An aspartate on one of the target's helices sat right against the starting nanobody, hydrogen-bonded to a serine and flanked by an isoleucine and a threonine. It belonged to a protein containing CBS domains from Hahella, and the sequence used here may be just one domain of that protein.

The target: MPIYLVDAGHRIITPLSVDPRIKSVEELKSISAIHPIGPQDHGTRENFPYSGSEQESAPEGDISRLNAHDVMSSPVLYGKQDWSLDEGLSFLHEHKIRHLPVRDDQEVVGFLVERELLQAKLEQPEATLADLCAPYLMVGDDADLRRVSLVLVERDLDGALVRNVQGEVIGVLTATDILKAIAHFEVEAWA

The starting nanobody (VHH): QVKLQESGGGLVQPGESLTLSCAVSVRDFSRTILGWYRQAPGKQREMVASITSTLRLSYLDSVKGRFTVSRDNTKNTVKLQMNSLKPEDTAIYYCNAYVRELGGSRNYWGQGTQVTVSS

Backbone model:
């Protein structure tokens, strides 16, 4: 199961609204699909000029075949659960990130977004990151990007943690990461 | 799913004490931030006291030293001990839970309990 919620260290299966018969996804189906160029694209990679680090290629092929590993941000930078809100916000600013996985000495305990820390600073200024930790989305590194995207939209989320088959957290997958992948492919209008 | 029920309000004389109590039904009470707010007629709701899951406290300046917030994680209750009550403390007092849910935090409120301090 490549997509699930984590709450207090327990896996929770996320029901998906994306089976082919579900009519409530019509608005999502009206989004232009991204298609690879040409019939041989299944066996031919198309590299975009983008290179995040030396010699790395942009994701290739049909976006419907991309997985979480192809798009995720790495390495993961962690906050600690006993940090104050200001410590968390300062860390986000220093590293130019807006999503903060949070851990204790042994495991991931949460996944926070900058706006949640800012909201808490206004409403609950004495809170620590531990007080804000809540259920968060976990995806397998082979999770289908389209399915992950639909879960994010359905649940009004803009990010998830990515884990490998060994259970190690290996990346963060954000809405921005998905948009970058889309920007590297041709888009065909559905209408 | 999240329910808060206040009790303990009433009419008292200046200088007397009251204890407000709130029973909180929430999935993970021990990790929930709890608080008390009040609203007097014609005024905006204001925070009176809050207590985090790690027992960090905040108080409205005008009640510091007179009011004490506490929580009981075994009974899923939050209490407000109000001592040396003054007529200006007259208000509807609301229990609050600040709950971290998937996608963001949410405030949940009780129906309120009236506290009246006669002048």
């Amino acid at each position: 199961m490549p997509i699930y919620l984590v709450d207090a260290g327990h896996r929770i299966i996320t029901p998906l609204s994306v089976d082919p018969r579900i009519k409530s996804v019509e608005e999502l189906k009206s989004i232009s699909a991204i298609h690879p160029i040409g019939p041989q694209d299944h066996g031919t990679r198309e590299n975009f000029p983008y290179s995040g680090s030396e010699q790395e290629s942009a994701p290739e092929g049909d976006i419907s075949r991309l997985n979480a590993h192809d798009v995720m941000s790495s390495p993961v930078l962690y906050g600690k659960q006993d940090w104050s809100l200001d410590e968390g916000l300062s860390f986000l600013h220093e590293h130019k990130i807006r999503h903060l996985p949070v851990r204790d000495d042994q495991e991931v305990v949460g996944f926070l977004v900058e706006r949640e820390l800012l909201q808490a600073k206004l409403e609950q200024p004495e809170a620590t990151l531990a007080d804000l930790c809540a259920p968060y989305l976990m995806v397998g590194d082979d999770a289908d990007l389209r399915r992950v995207s639909l879960v994010l939209v359905e649940r009004d989320l803009d990010g998830a943690l990515v884990r490998n088959v060994q259970g190690e957290v290996i990346g963060v997958l954000t809405a921005t990461d998905i948009l970058k992948a889309i920007a590297h492919f041709e888009v065909e209008a559905w209408a | 799913q999240v329910k808060l029920q206040e009790s303990g309000g009433g009419l008292v004389q200046p200088g007397e004490s009251l204890t407000l109590s709130c029973a909180v039904s929430v999935r993970d009470f021990s990790r929930t931030i709890l608080g008390w707010y009040r609203q007097a007629p014609g005024k905006q709701r204001e925070m009176v006291a809050s207590i985090t899951s790690t027992l960090r406290l905040s108080y409205l300046d005008s009640v510091k030293g007179r009011f004490t917030v506490s929580r009981d994680n075994t009974k899923n209750t939050v209490k407000l001990q109000m001592n040396s009550l003054k007529p200006e403390d007259t208000a509807i007092y609301y229990c609050n839970a600040y709950v971290r849910e998937l996608g963001g935090s949410r405030n949940y409120w009780g129906q309120g309990t009236q506290v009246t301090v006669s002048s």

All the structures and binding outcomes that follow were computed, and none was measured. Residues are numbered sequentially along each chain, without an antibody numbering scheme.

That aspartate was the target's D131, and its neighbours on the binder were I33 in CDR1 and T52 and S53 in CDR2. The binder's CDR3 covered more ground, with R100 forming a salt bridge to the target's E116 and L102 resting among the target's L5, P135, R155 and L157. Each candidate was made from the best design so far, called the template.

With E101I and G103K in CDR3, predicted affinity for the target stayed about where it was. Binder position 101 only grazed the target's A134, whether as glutamate or isoleucine. At 103, lysine reached well beyond the old glycine, forming a salt bridge with the target's D156 and a hydrogen bond to its backbone. It also brought its positive charge near the target's R115, which may have offset the attraction. The starting design remained the template.

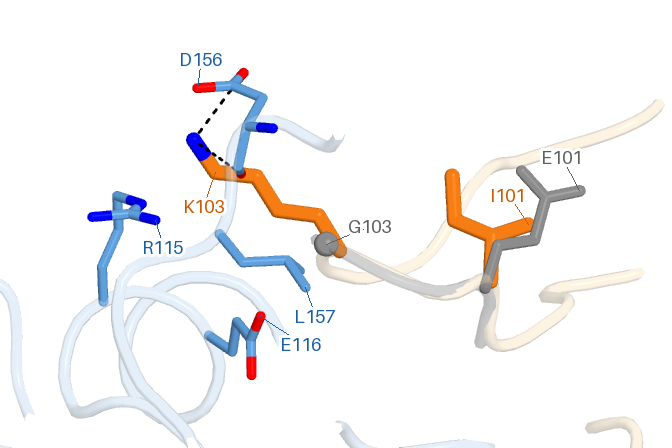
G103K and E101I near the target's R115, E116, D156 and L157, with old side chains in gray, new ones in orange and target residues in blue. These views use one predicted model apiece and draw its polar contacts as dashes; the text counts only contacts that most of the models share.

The candidate with G103R and S105N was a stronger predicted hit than the template. The binder's R103 lay against the target's R155 and D156, forming a salt bridge with the aspartate. Its N105 kept the serine's hydrogen bond to the target's Q119, settled against that residue, and added a bond to it from the binder's backbone and another to the backbone of the target's E116. The binder's R100 also gained a hydrogen bond to the backbone of the target's F111. Longer polar side chains seemed to bring more partners within reach, though neither mutation could be credited alone. Both were carried forward.

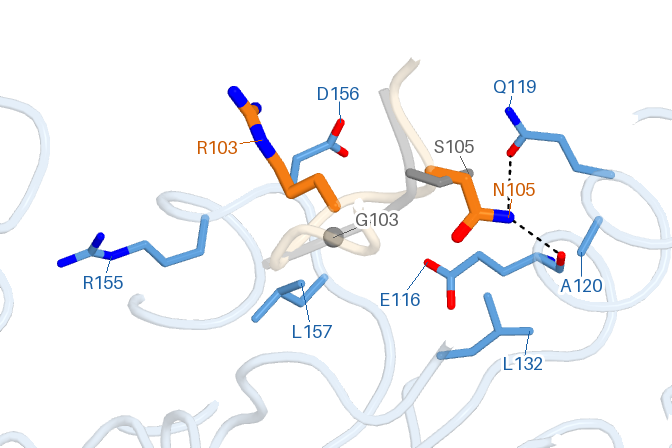
G103R and S105N among the target's E116, Q119, R155 and D156.

With E101R and L102M, the binder was predicted to grip the target far worse. Its R101, like the glutamate before it, only brushed the target's A134. The binder's L102 had nestled among the target's L5, P135, Y136 and L157, and methionine kept that patch except for Y136. Nearby, the binder's R100 lost its hold on the target's E116 and F111 and engaged C133 instead. A new salt bridge from the binder's R31 to the target's D7 evidently did not compensate. The pair seemed to unsettle CDR3, and it was dropped.

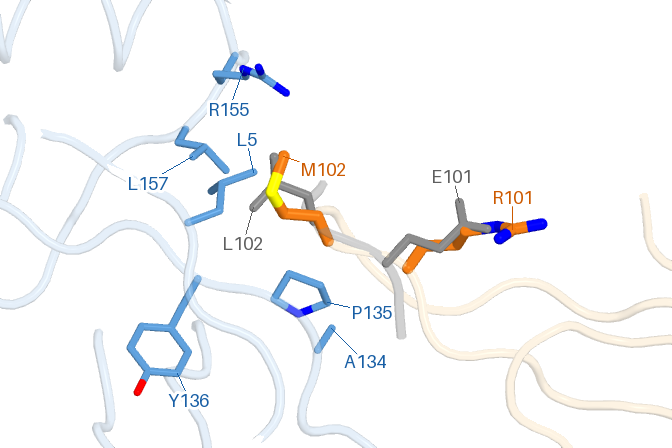
E101R and L102M beside the target's L5, A134, P135, Y136 and L157.

When the binder carried E101R alone, its predicted affinity fell. Position 101 still made only glancing contact with the target's A134, so the contacts did not explain the loss. The fall was smaller than with the previous pair, suggesting that L102M had added harm of its own. The template kept E101.

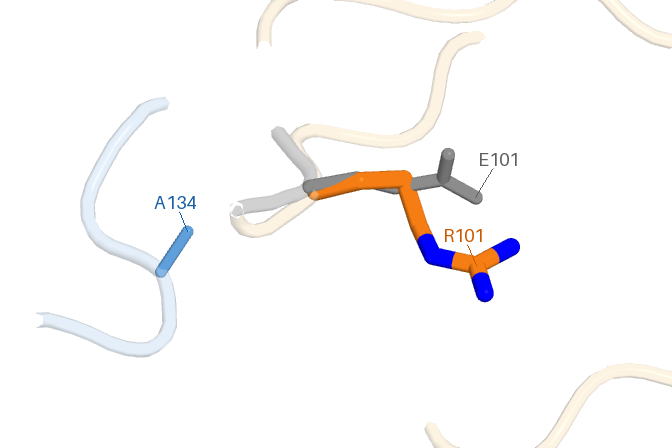
E101R next to the target's A134.

L102M and N105T together made what was likely a far poorer binder than the template, according to the prediction. Methionine still reached the target's L5 and L157 but lost P135 and Y136. Threonine gave up the asparagine's hydrogen bonds to the target's E116 and Q119, and the backbone of the binder's G104 let go of E116 too. The binder's R103 gained bonds to the target's backbone at E154 and R155, apparently too little in exchange. A flexible, unbranched methionine may fill the hydrophobic patch less snugly than leucine, but either mutation could have contributed. Neither was kept.

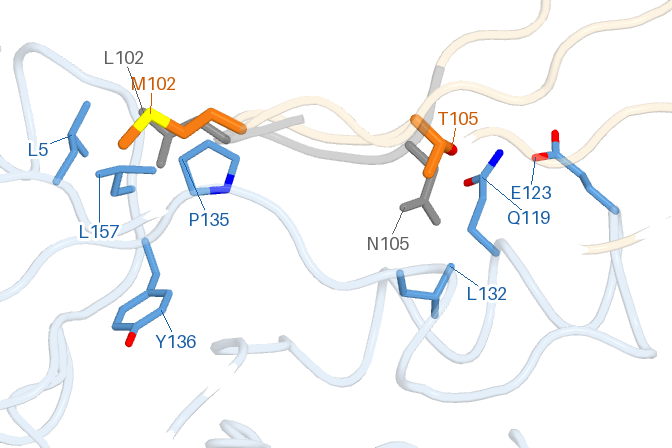
L102M and N105T with the target's L5, Q119, E123, P135, Y136 and L157.

Y98F and L102F left the binder's modelled hold on the target far looser. The binder's F98 still lay along the target's A120, E123 and Q124, but without tyrosine's hydroxyl it could not hydrogen-bond to E123, which paired with the binder's N107 instead. F102 lost leucine's contact with the target's Y136, and farther away the binder's R27 lost its salt bridge to the target's D7. A flat, rigid ring might suit the patch around 102 poorly despite being hydrophobic, although the missing hydroxyl could share the blame. The template stayed as it was.

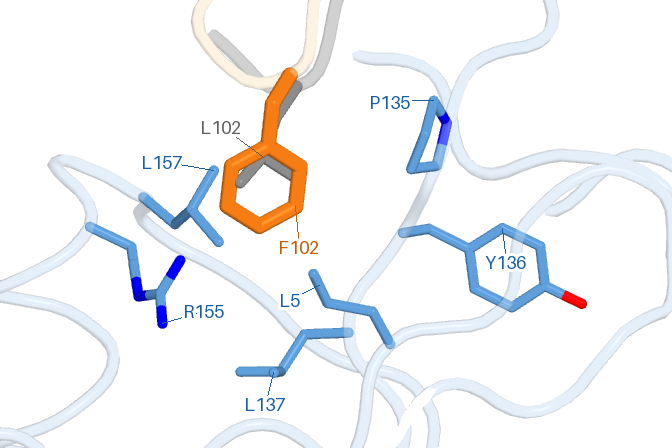
L102F among the target's L5, P135, Y136, L137, R155 and L157.

With S53P and R100M, predicted affinity increased. Proline traded serine's hydrogen bonds to the target's D131 for simple packing, while the binder's T52 and the backbone of its T54 took over bonding to that aspartate. Methionine kept arginine's contacts with the target's L132 and A134 but gave up the salt bridge to E116 and the bonds to the target's backbone. The binder's G104 and N105 also lost some hydrogen bonding, while its R31 gained a salt bridge to the target's D7.

Proline may have steadied CDR2 in a useful shape, and methionine may have covered a nonpolar surface without the cost of burying a charge. Their effects were not separated, and both entered the template.

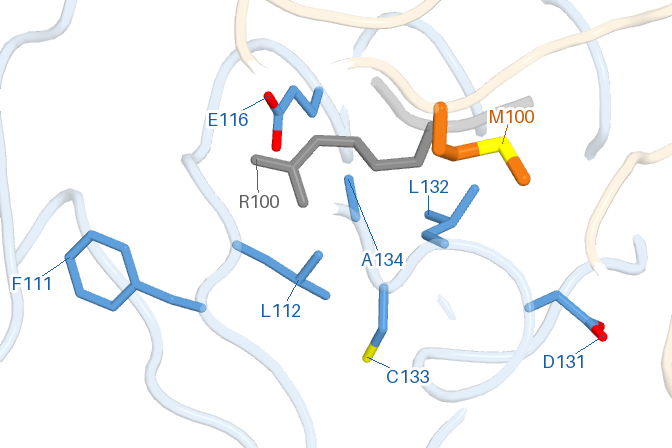
R100M beside the target's F111, E116, L132, C133 and A134.

The candidate with T52R was a weaker predicted hit than the template. Threonine had rested against the target's A127 and D131 and hydrogen-bonded to the latter. Arginine formed salt bridges with the target's E126 and D131, and the binder's R56 gained one with D131 too. However, the A127 contact disappeared, and the binder's T54 lost both its packing and its backbone bond to D131. The compact arrangement around the aspartate was probably worth more than the added charge pairs, and T52 stayed.

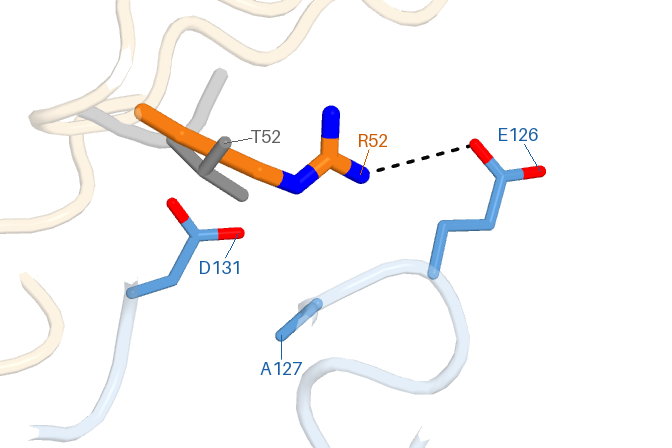
T52R with the target's E126, A127 and D131.

With T32V and S58R, the binder was expected to grip the target about the same. Binder position 32 made no lasting contact before or after. At 58, serine had only skimmed the target's E126, whereas arginine formed a salt bridge with it and leaned on the adjacent P125. The binder's S50 also gained a hydrogen bond to E126, while its N105 lost one to the backbone of the target's E116. The gains and losses may have balanced, especially as salt bridges must compete with water. Neither mutation was retained.

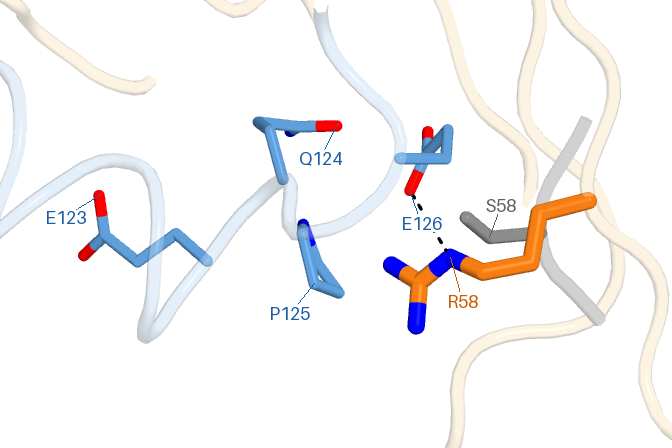
S58R near the target's E123, Q124, P125 and E126.

When the binder carried Y98F and R103K, its computed affinity fell. Lysine lay against the target's D156 much as arginine had. Phenylalanine stayed against the target's E123 and Q124 and also met Q119, but again lost the hydrogen bond to E123. Both candidates with Y98F had lost that bond and fared worse, which pointed to a useful hydroxyl, though Y98F was never tried alone. The template was unchanged.

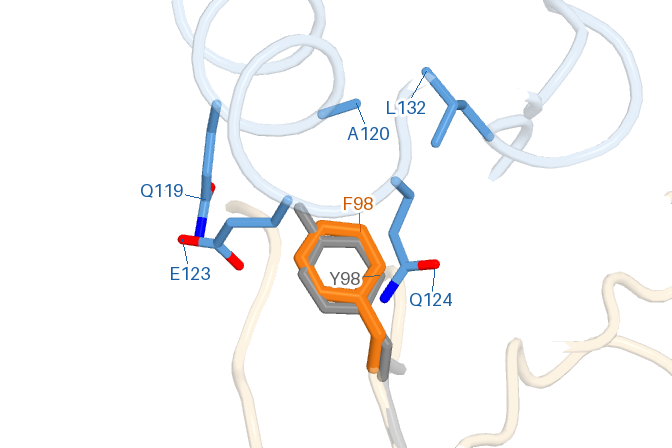
Y98F alongside the target's Q119, A120, E123 and Q124.

S58Y made what was predicted to be a better binder than the template. Tyrosine, like serine, made only faint contact with the target's E126, so the contacts offered no explanation. The gain could nevertheless be assigned to this mutation, since it came alone, and Y58 joined the template.

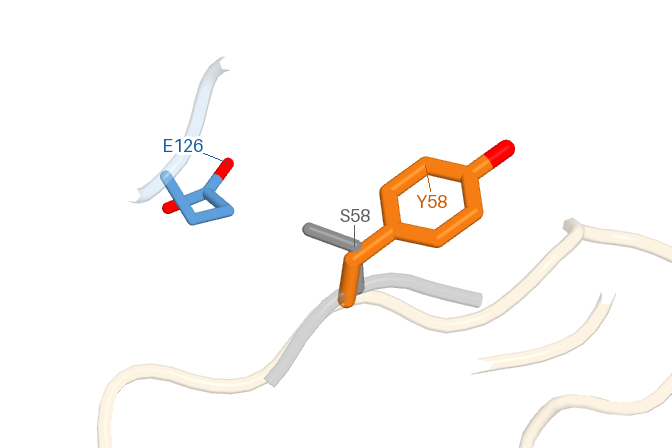
S58Y next to the target's E126.

R103K and N105H left the binder's predicted hold about as it was. Lysine stayed against the target's D156 but lacked the salt bridge that arginine made in this template. Histidine preserved the bond from the binder's backbone to the target's Q119 and added packing against E116 and L132, while the binder's Y98 lost its hydrogen bond to the target's E123. The extra packing may have made up for the lost polar contacts. The template kept R103 and N105.

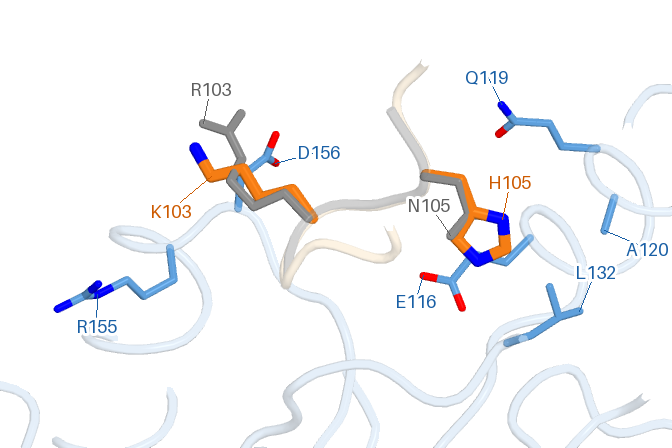
R103K and N105H among the target's E116, Q119, L132 and D156.

With S50D and N105S, predicted affinity decreased sharply. In the template, the binder's S50 had grazed the target's Q124, and the backbone of its N105 had bonded to the target's Q119. The candidate could not be placed reliably on the target, so its new contacts were unknown. An aspartate at 50 might have been repelled by the target's acidic E123 and E126, and serine at 105 undid part of an earlier favorable pair, but both explanations were speculative. The mutations were discarded.

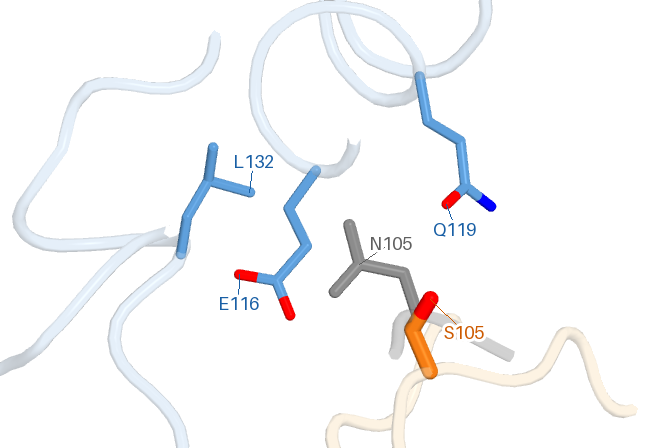
N105S laid onto the earlier design's pose, with the target's E116, Q119 and L132.

The candidate with P53K and Y98Q was a far weaker predicted hit than the template. Proline had sat against the target's D131 and tyrosine against its E123 and Q124, yet neither replacement held a stable contact. The whole binder shifted, separating its R31, R56 and M100 from their respective contacts with the target's C133, E126 and A134. Swapping rings for flexible side chains in both CDR2 and CDR3 probably removed support that had set its orientation. Neither mutation went forward.

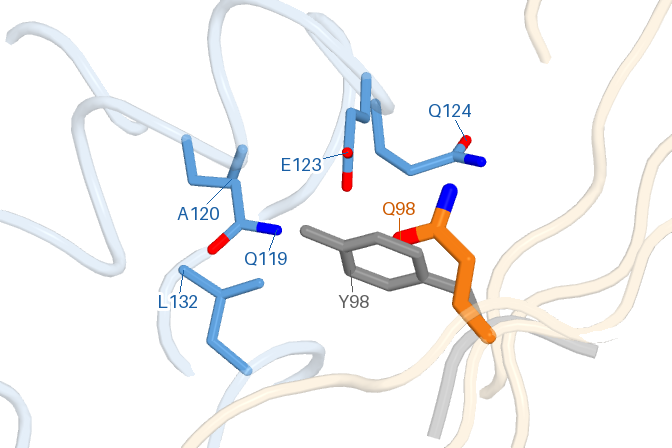
Y98Q near the target's Q119, A120, E123 and Q124.

With I33L, the binder was modelled to grip the target far worse. Leucine kept isoleucine's contact with the target's Q124 and added one with D131, while the binder's T52 came away from the target's A127. Moving the side chain's branch point may have nudged the close fit of CDR2, but such modest contact changes hardly explained so large a loss. I33 stayed.

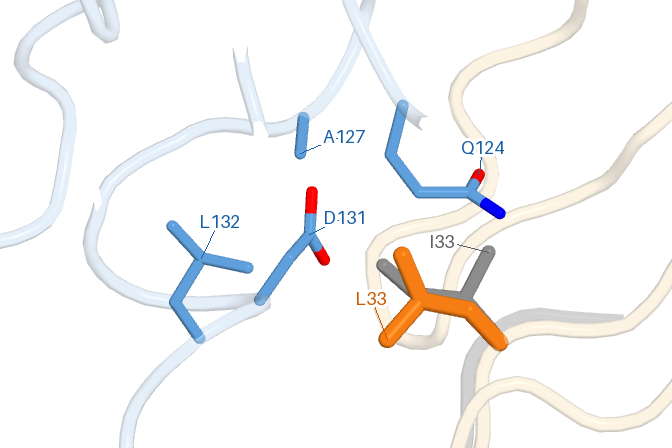
I33L beside the target's Q124, A127, D131 and L132.

The best design overall was the template carrying S53P, S58Y, R100M, G103R and S105N. It was predicted to bind far better than the starting nanobody, and its interface was modelled with confidence.

The final sequence: QVKLQESGGGLVQPGESLTLSCAVSVRDFSRTILGWYRQAPGKQREMVASITPTLRLYYLDSVKGRFTVSRDNTKNTVKLQMNSLKPEDTAIYYCNAYVMELRGNRNYWGQGTQVTVSS

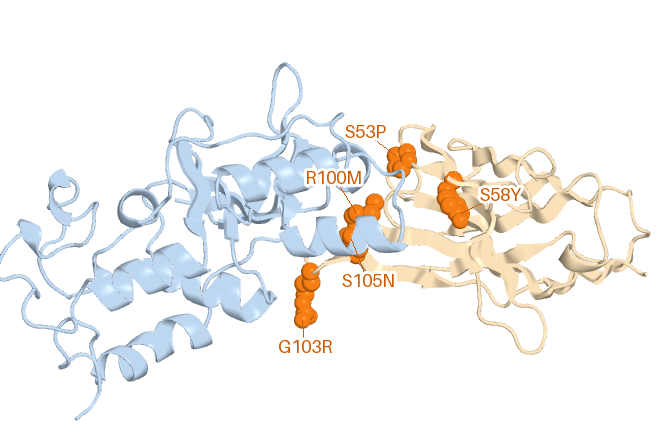
The whole final complex, with the target in pale blue, the binder in pale orange and the side chains that differ from the start as orange spheres.

Around the target's D131, the predictions favored compact side chains: the binder's T52, P53 and T54 supplied close packing and hydrogen bonds, with I33 nearby against the target's Q124. In CDR3 they favored nonpolar residues of the right shape, with leucine at 102 for the target's L5, P135, Y136 and L157, and methionine at 100, adopted together with P53, for the target's L132 and A134.

Polar contacts completed the interface. The binder's Y98 offered a ring and a hydroxyl to the target's E123, its R31 and N105 hydrogen-bonded to the target's C133 and Q119, and its R27, R56 and R103 paired with the target's acidic D7, E126 and D156. Lysine at 103 with histidine at 105 served about as well, and tyrosine at 58 helped for reasons the contacts did not reveal.

The clearest things to avoid in the binder were arginine at 52 or 101 and leucine at 33. Every candidate that replaced Y98 or L102 also lost ground, though always alongside another mutation. Extra salt bridges did not reliably raise predicted affinity, and the predictions favored preserving the close fit around the target's aspartate and hydrophobic patch.